# Fitting a nanobody to a halobacterial CBS domain protein

The nanobody covers a patch of helix and loop near the start of its target's chain, together with neighbouring surface from later in the sequence. The target is a CBS domain-containing protein from Halobacteria.

Target sequence: MMDIFVARLMSSDVRTVSPDTLVENAAQIMLEHDIGSVVVVDEENQLVGILTTTDFVKIVAEQKPKDQTPVSKYMSTNCITASAQDSIEDVAHSMIEHGFHHMPVVNDEEGVIGMITTTDLTAYLSDSSSVSISN

Starting nanobody: QVQLQESGGGLVQAGGSLRLSCAASGYTGIFYEMGWYRQAPGKEREFVAAITSSGVPVYADSVKGRFTISRDNAKNTVYLQMNSLKPEDTAVYYCAAYRDKRLTPDYWGQGTQVTVSS

Predicted starting complex, target first:
């Protein structure tokens, strides 16, 4: 009986920003690292929110001074998180249920310790296991 | 060329402790994940514990709270502190290492016997 844990598939080099970070700087980080989200943390590395590419559609549609708008204004604060000990099956179900593609990985002592994404789950499915093409 | 060498196995009384070590040679990087599996006679090999290069541990339910995994990245070495040992912990313990996010280990050790007597 083999359990695959979040710890194996998560990215430990998660990109974080503060709530005061400007959305243009967050966008630059996302472009530079080719990532779809950044995690917003406080000074103790505790999760405050997440900002995703979808949020930038709203930022552009509503306005405006992206060089004056902090991420805290547009970030999602009702985040669904994972633990390193969680199974990837449970994480996948949670992503489907809530429509999320990115889940911060947290623990009580350290705060944000990583990120798990649908891309991480896809990489797992492609490793030496059978890969189903849309049948 | 890459070799994993386990040590620290042996015979111990129930309730006792052992510390397993596994040192890697022939690999110049830091393994993404190192861990321990075990196999009792007539049973399938089962996961025990693993730890990522950033120090995030995970454990099988049967050992959680009794076993502690740790690693020294500079030595490419993983340790398993086994406390409160039970006869059902009797098995060959195998070290395993992953170069990256893979379904199965890239390298296995030869195994070290742990025997827990009542």
């Amino acid at each position: 009986m083999m359990d695959i844990f979040v710890a194996r598939l998560m990215s430990s080099d998660v990109r974080t920003v503060s709530p005061d970070t400007l959305v243009e700087n967050a966008a630059q980080i996302m472009l530079e690292h080719d990532i779809g989200s950044v995690v917003v943390v406080d000074e103790e590395n505790q999760l405050v929110g997440i900002l995703t590419t979808t949020d930038f559609v709203k930022i552009v549609a509503e306005q405006k001074p992206k060089d004056q708008t902090p991420v805290s204004k547009y970030m999602s604060t009702n985040c669904i998180t994972a633990s390193a000990q969680d199974s990837i099956e449970d994480v996948a179900h949670s992503m489907i249920e809530h429509g999320f593609h990115h889940m911060p990985v947290v623990n009580d002592e350290e705060g944000v310790i990583g990120m798990i994404t649908t891309t991480d789950l896809t990489a797992y499915l492609s490793d030496s296991s059978s890969v189903s093409i849309s049948n | 060329q890459v070799q994993l060498q386990e040590s620290g196995g042996g015979l111990v009384q129930a309730g006792g402790s052992l510390r397993l070590s596994c040192a890697a040679s022939g690999y110049t990087g830091i393994f993404y994940e190192m861990g321990w599996y075990r196999q009792a006679p007539g049973k399938e090999r089962e996961f025990v514990a693993a730890i990522t290069s950033s120090g995030v541990p995970v454990y099988a339910d049967s050992v959680k709270g009794r076993f502690t995994i740790s690693r020294d990245n500079a030595k490419n070495t993983v340790y398993l502190q086994m406390n409160s040992l039970k006869p059902e912990d009797t098995a060959v313990y195998y070290c395993a290492a992953y170069r990256d996010k893979r379904l199965t280990p890239d390298y296995w050790g030869q195994g070290t016997q742990v025997t827990v007597s009542s």

All structures and binding changes here are computed, not measured in a laboratory. Residues are numbered sequentially along each chain, not by an antibody scheme. Each variant is built on the running best, initially the starting nanobody.

## The binding loops around target Arg8 and Leu9

Problem: In CDR1, Tyr32 lies against target Arg8 and hydrogen-bonds to its backbone, while Glu33 forms a salt bridge with it. Rate glycine in place of Tyr32 together with arginine in place of Glu33: helps, hurts, or neutral?

Solution: Hurts predicted binding badly, leaving no reliable pose. Lost packing and repulsion between arginines are both plausible causes, but this variant cannot separate them.

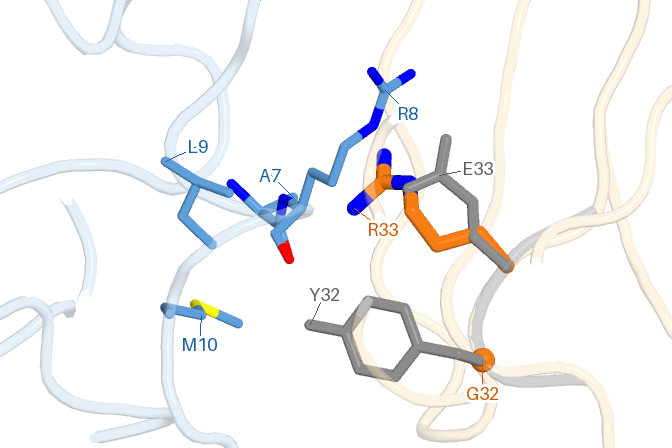
Arginine in place of Glu33 and glycine in place of Tyr32, laid onto the earlier pose by target Ala7 to Met10, with old side chains gray, new ones orange and target residues blue. The close-ups each come from a single predicted structure, whose polar contacts are dashed; the discussion ignores those that don't recur across predictions.

Problem: Val58 in CDR2 touches target Phe5 and Gln85, and Lys101 in CDR3 touches target Leu9 and hydrogen-bonds to its backbone. Would threonine in place of Val58, with arginine in place of Lys101, be a step backward?

Solution: No, a predicted step forward, and both enter the running best. Both positions keep their contacts, and Arg101 adds packing with target Ser11 and a salt bridge to target Asp120. Binder Tyr32 trades its backbone bond with target Arg8 for one with Ala7. The salt bridge may contribute, though neither substitution is tested alone.

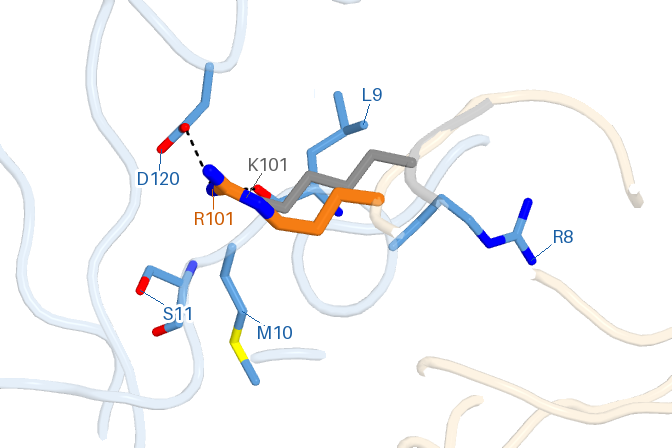
Arginine in place of Lys101, with target Leu9, Ser11 and Asp120.

Problem: Binder Tyr32 now hydrogen-bonds to the target backbone at Ala7 and Met10 and rests against Arg8. With tryptophan in place of Tyr32, is the variant predicted to bind more tightly than the running best?

Solution: No, far less tightly, and its placement is uncertain. The larger ring system lacks tyrosine's hydroxyl and may fit poorly so near the target backbone.

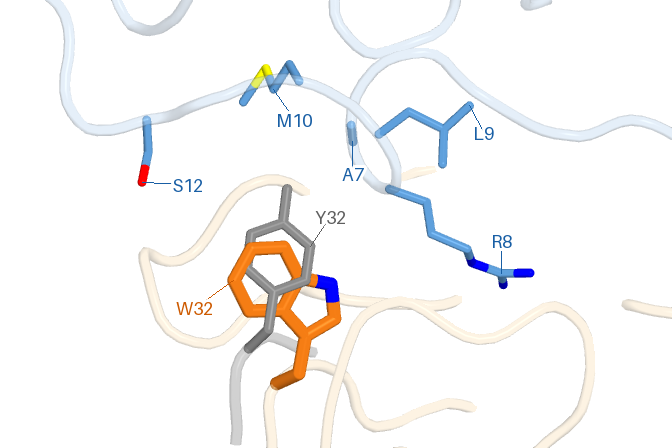
Tryptophan in place of Tyr32, with target Ala7, Arg8 and Met10.

Problem: Arg102 in CDR3 only grazes target Arg8, Leu9 and Asp127. Does tyrosine in place of Arg102 help, hurt, or change nothing?

Solution: It hurts predicted binding greatly, and no convincing complex emerges. Arginine's sparse contacts do not explain so large a loss.

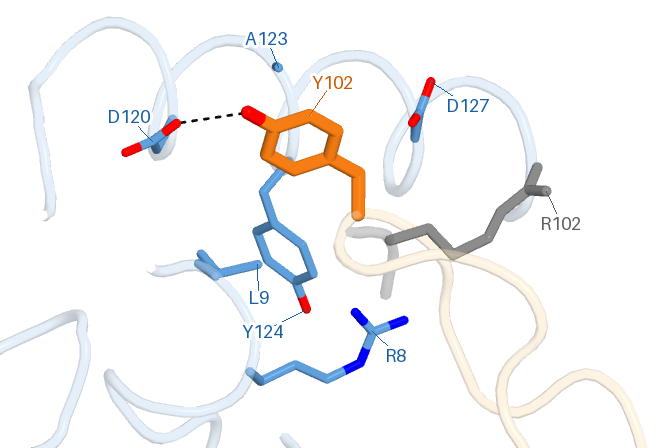
Tyrosine in place of Arg102, with target Arg8, Leu9 and Asp127.

## CDR1 and CDR2 along target Ala7 to Met10

Problem: Thr52 in CDR2 just brushes target Ala7. Would phenylalanine in place of Thr52 be a step backward?

Solution: Yes, predicted binding worsens sharply, with no dependable pose. A site that accommodates threonine may lack room for an aromatic ring.

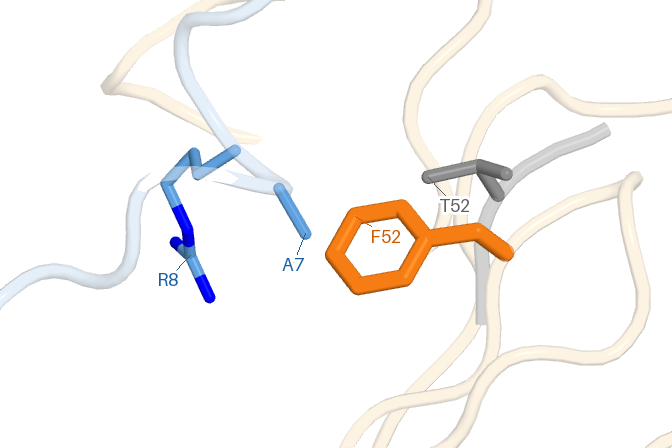
Phenylalanine in place of Thr52, with target Ala7 and Arg8.

Problem: Binder Tyr32 still meets target Ala7, Arg8 and Met10. Does lysine in place of Tyr32 tighten predicted binding?

Solution: No, it is about as tight, and the running best keeps tyrosine. Lysine makes no consistent target contact, which suggests that the ring is dispensable. The contacts do not reveal what compensates for it.

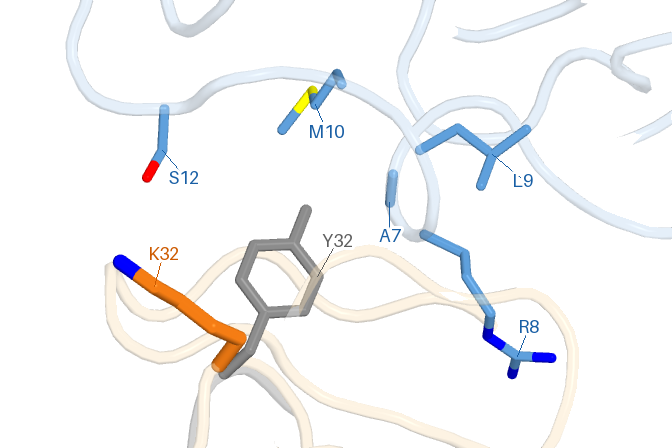
Lysine in place of Tyr32, with target Ala7, Arg8 and Met10.

Problem: Binder Glu33 lies against target Arg8 and pairs with its charge. Rate tryptophan in place of Glu33: helps, hurts, or neutral?

Solution: Hurts, by prediction. Tryptophan still touches Arg8, but the salt bridge goes, as does binder Tyr98's hydrogen bond to that arginine. Binder Leu103 leaves target Tyr124, while binder Arg102 gains a salt bridge to target Asp120 and contact with Ala123. These gains apparently cannot replace the polar partners around Arg8.

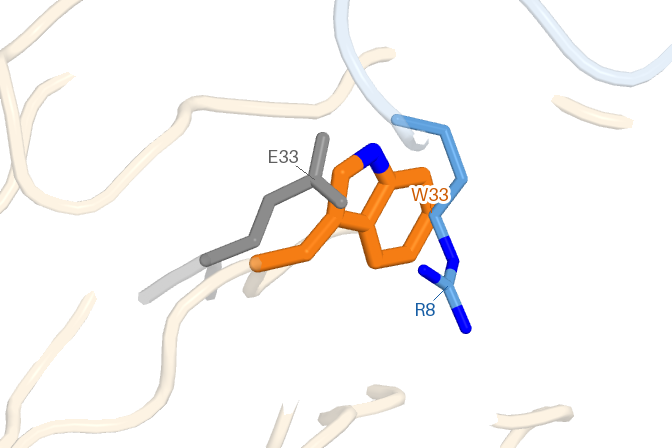
Tryptophan in place of Glu33, with target Arg8.

Problem: Val56 in CDR2 nestles against target Met10 and Ile113. Would tryptophan in place of Val56 set this binder back?

Solution: Yes, predicted binding falls steeply, and the pose becomes uncertain. Both side chains are hydrophobic, so size is the likelier trouble.

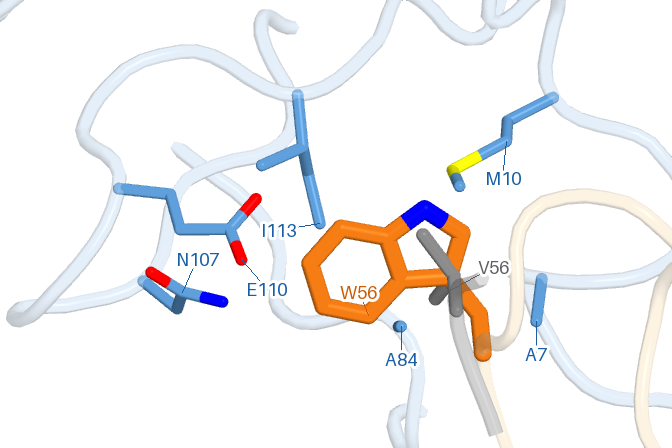
Tryptophan in place of Val56, with target Met10 and Ile113.

Problem: Binder Tyr32 has its backbone partners in target Ala7 and Met10, with Arg8 alongside. Does glutamate in place of Tyr32 give tighter predicted binding?

Solution: No, weaker, with no trustworthy pose. A carboxylate cannot donate hydrogen bonds and may be repelled by backbone carbonyl oxygens, which would fit lysine being tolerated here.

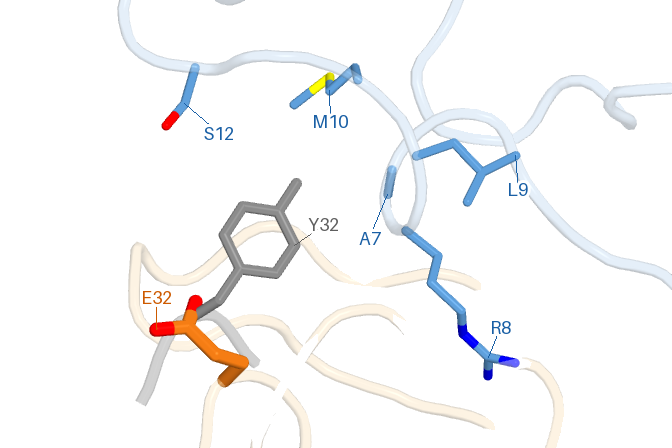
Glutamate in place of Tyr32, with target Ala7, Arg8 and Met10.

## CDR3 and the target's C-terminal region

Problem: Binder Arg102 has only glancing contact with target Arg8, Leu9 and Asp127. Is leucine in place of Arg102 helpful, harmful, or neutral?

Solution: Very harmful to predicted binding, and the nanobody has no clear placement. Since tyrosine also fares badly, arginine's charge or its influence on loop shape may matter, though the contacts establish neither.

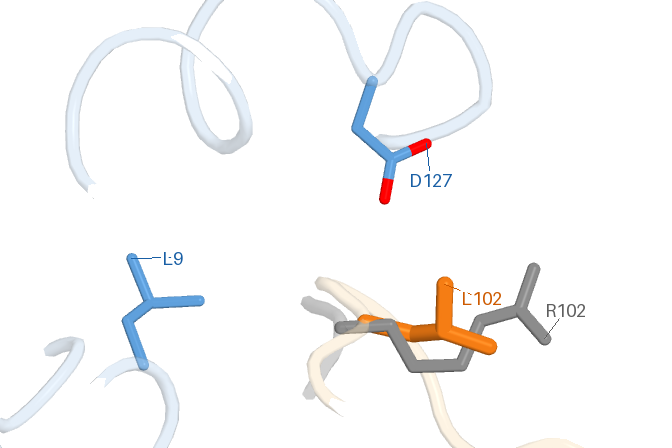
Leucine in place of Arg102, laid onto the earlier pose by target Leu9 and Asp127.

Problem: Thr104 in CDR3 skims target Ser129 and Ser130. Would tyrosine in place of Thr104 be a step backward?

Solution: No, a predicted step forward, and this variant becomes the running best. Tyrosine holds no persistent contact with the target, so the contacts leave the gain unexplained.

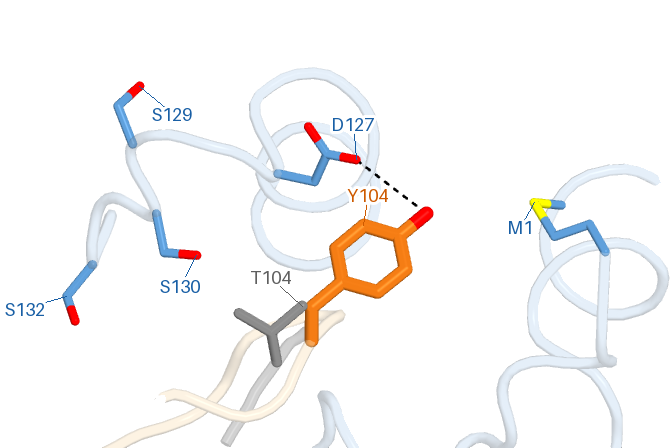
Tyrosine in place of Thr104, with target Asp127, Ser129 and Ser130.

Problem: Binder Leu103 sits among target Ile4, Leu9 and Tyr124, and its backbone hydrogen-bonds to target Arg8. With aspartate in place of Leu103, is the variant expected to bind more tightly?

Solution: No, much less tightly, without a credible pose. Burying a charge among these hydrophobic side chains probably costs both hydration and packing.

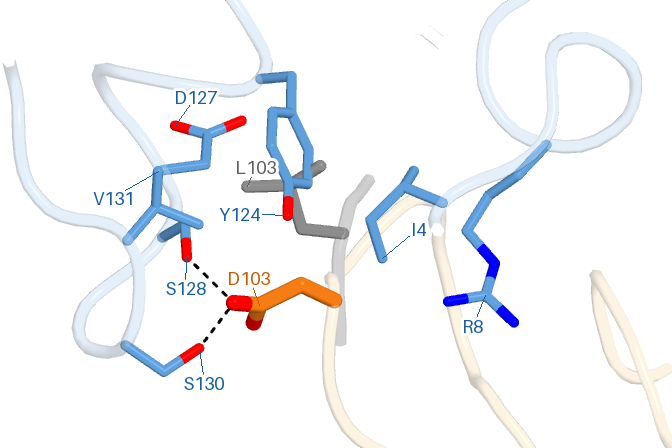
Aspartate in place of Leu103, with target Ile4, Arg8 and Tyr124.

## Polar contacts with the target backbone, Arg8 and Asp120

Problem: Binder Tyr32 leans on target Arg8 and bonds to the backbone of Ala7 and Met10. Rate arginine in place of Tyr32: helps, hurts, or neutral?

Solution: Helps predicted binding, and joins the running best. Arg32 keeps both backbone bonds without the packing against Arg8, and binder Tyr104 now touches target Ser128. Arginine's several hydrogen-bond donors may span the backbone oxygens as lysine's single amino group does not.

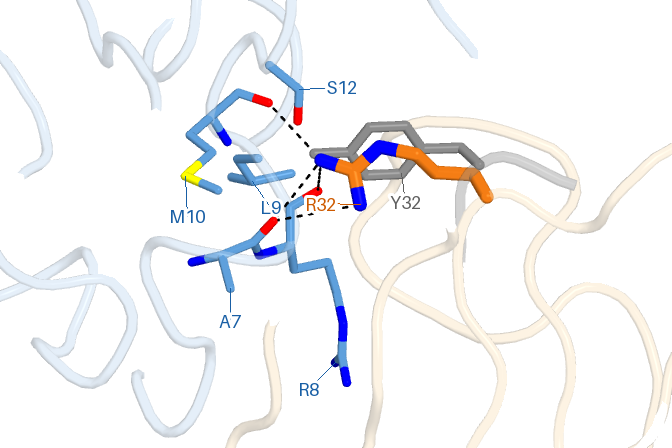
Arginine in place of Tyr32, with target Ala7, Arg8 and Met10.

Problem: Binder Glu33 retains its packing and salt bridge with target Arg8. Would glutamine in place of Glu33 be a step backward?

Solution: Yes, modelled binding worsens. Glutamine still touches target Arg8 and hydrogen-bonds to it and to the Ala7 backbone, but forms no salt bridge. Binder Thr52 loses its packing with target Ala7, as does binder Arg101 with target Leu9 and Met10. Glutamine has nearly glutamate's shape, so the missing charge is the likely cause, as with tryptophan.

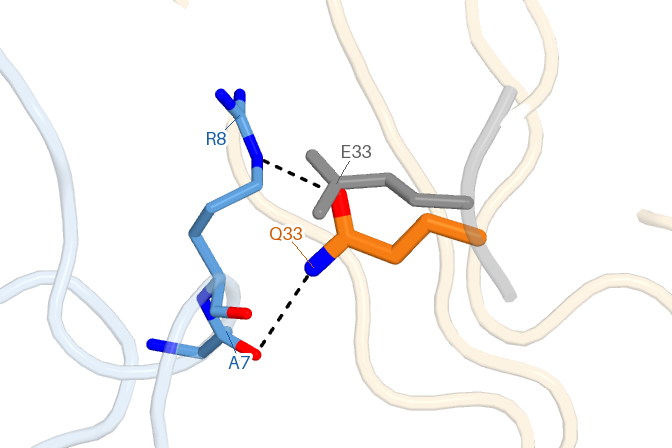
Glutamine in place of Glu33, with target Ala7 and Arg8.

Problem: Binder Arg101 contacts target Leu9, Met10, Ser11 and Tyr124, hydrogen-bonds to Tyr124 and the Leu9 backbone, and forms a salt bridge with Asp120. Does glutamine in place of Arg101 tighten predicted binding?

Solution: No, it loosens it. Glutamine touches target Leu9 and bonds to the backbone there and at Met10, but loses Ser11, Asp120 and Tyr124. Binder Tyr104 also parts from target Ser128. Arginine's reach and charge probably both count.

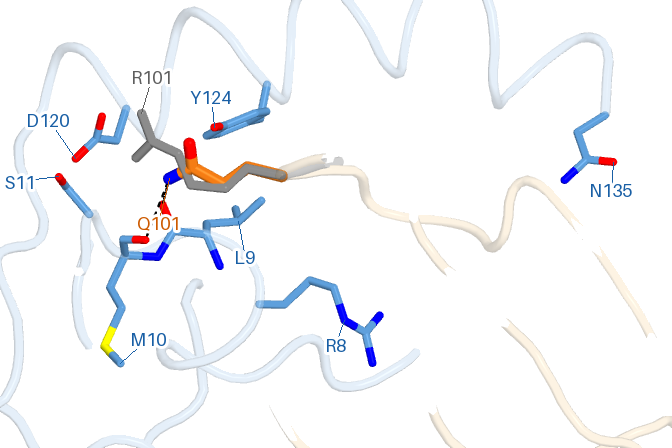
Glutamine in place of Arg101, with target Leu9, Met10, Asp120 and Tyr124.

## The whole interface

The overall best carries Arg32, Thr58, Arg101 and Tyr104. It is predicted to bind far better than the starting nanobody, with moderate confidence in the modelled interface.

Final nanobody: QVQLQESGGGLVQAGGSLRLSCAASGYTGIFREMGWYRQAPGKEREFVAAITSSGVPTYADSVKGRFTISRDNAKNTVYLQMNSLKPEDTAVYYCAAYRDRRLYPDYWGQGTQVTVSS

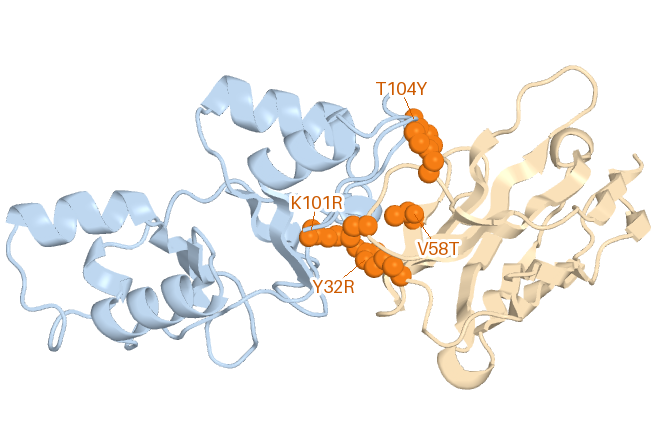
The final complex, with the target pale blue, the binder pale orange and side chains that differ from the start as orange spheres.

The predictions favor a binder that surrounds the target's Ala7 to Met10 stretch with matched polar groups. Binder Glu33 and Tyr98 hold target Arg8, binder Arg32 donates hydrogen bonds to the target backbone, and binder Arg101 links this stretch to target Asp120 and Tyr124.

They also favor modestly sized hydrophobic side chains: binder Leu103 against target Ile4, Leu9, Tyr124 and Leu125, and binder Val56 against target Met10 and Ile113. Binder Phe47 and Thr58 cover target Phe5. Binder Arg102 and Tyr104 are preferred for less clear reasons, although in the final model they meet target Ser132 and Ser128, respectively.

On the binder, the predictions argue against large rings at 52 and 56, tryptophan or glutamate at 32, aspartate at 103, and removing the charge at 33, 101 or 102.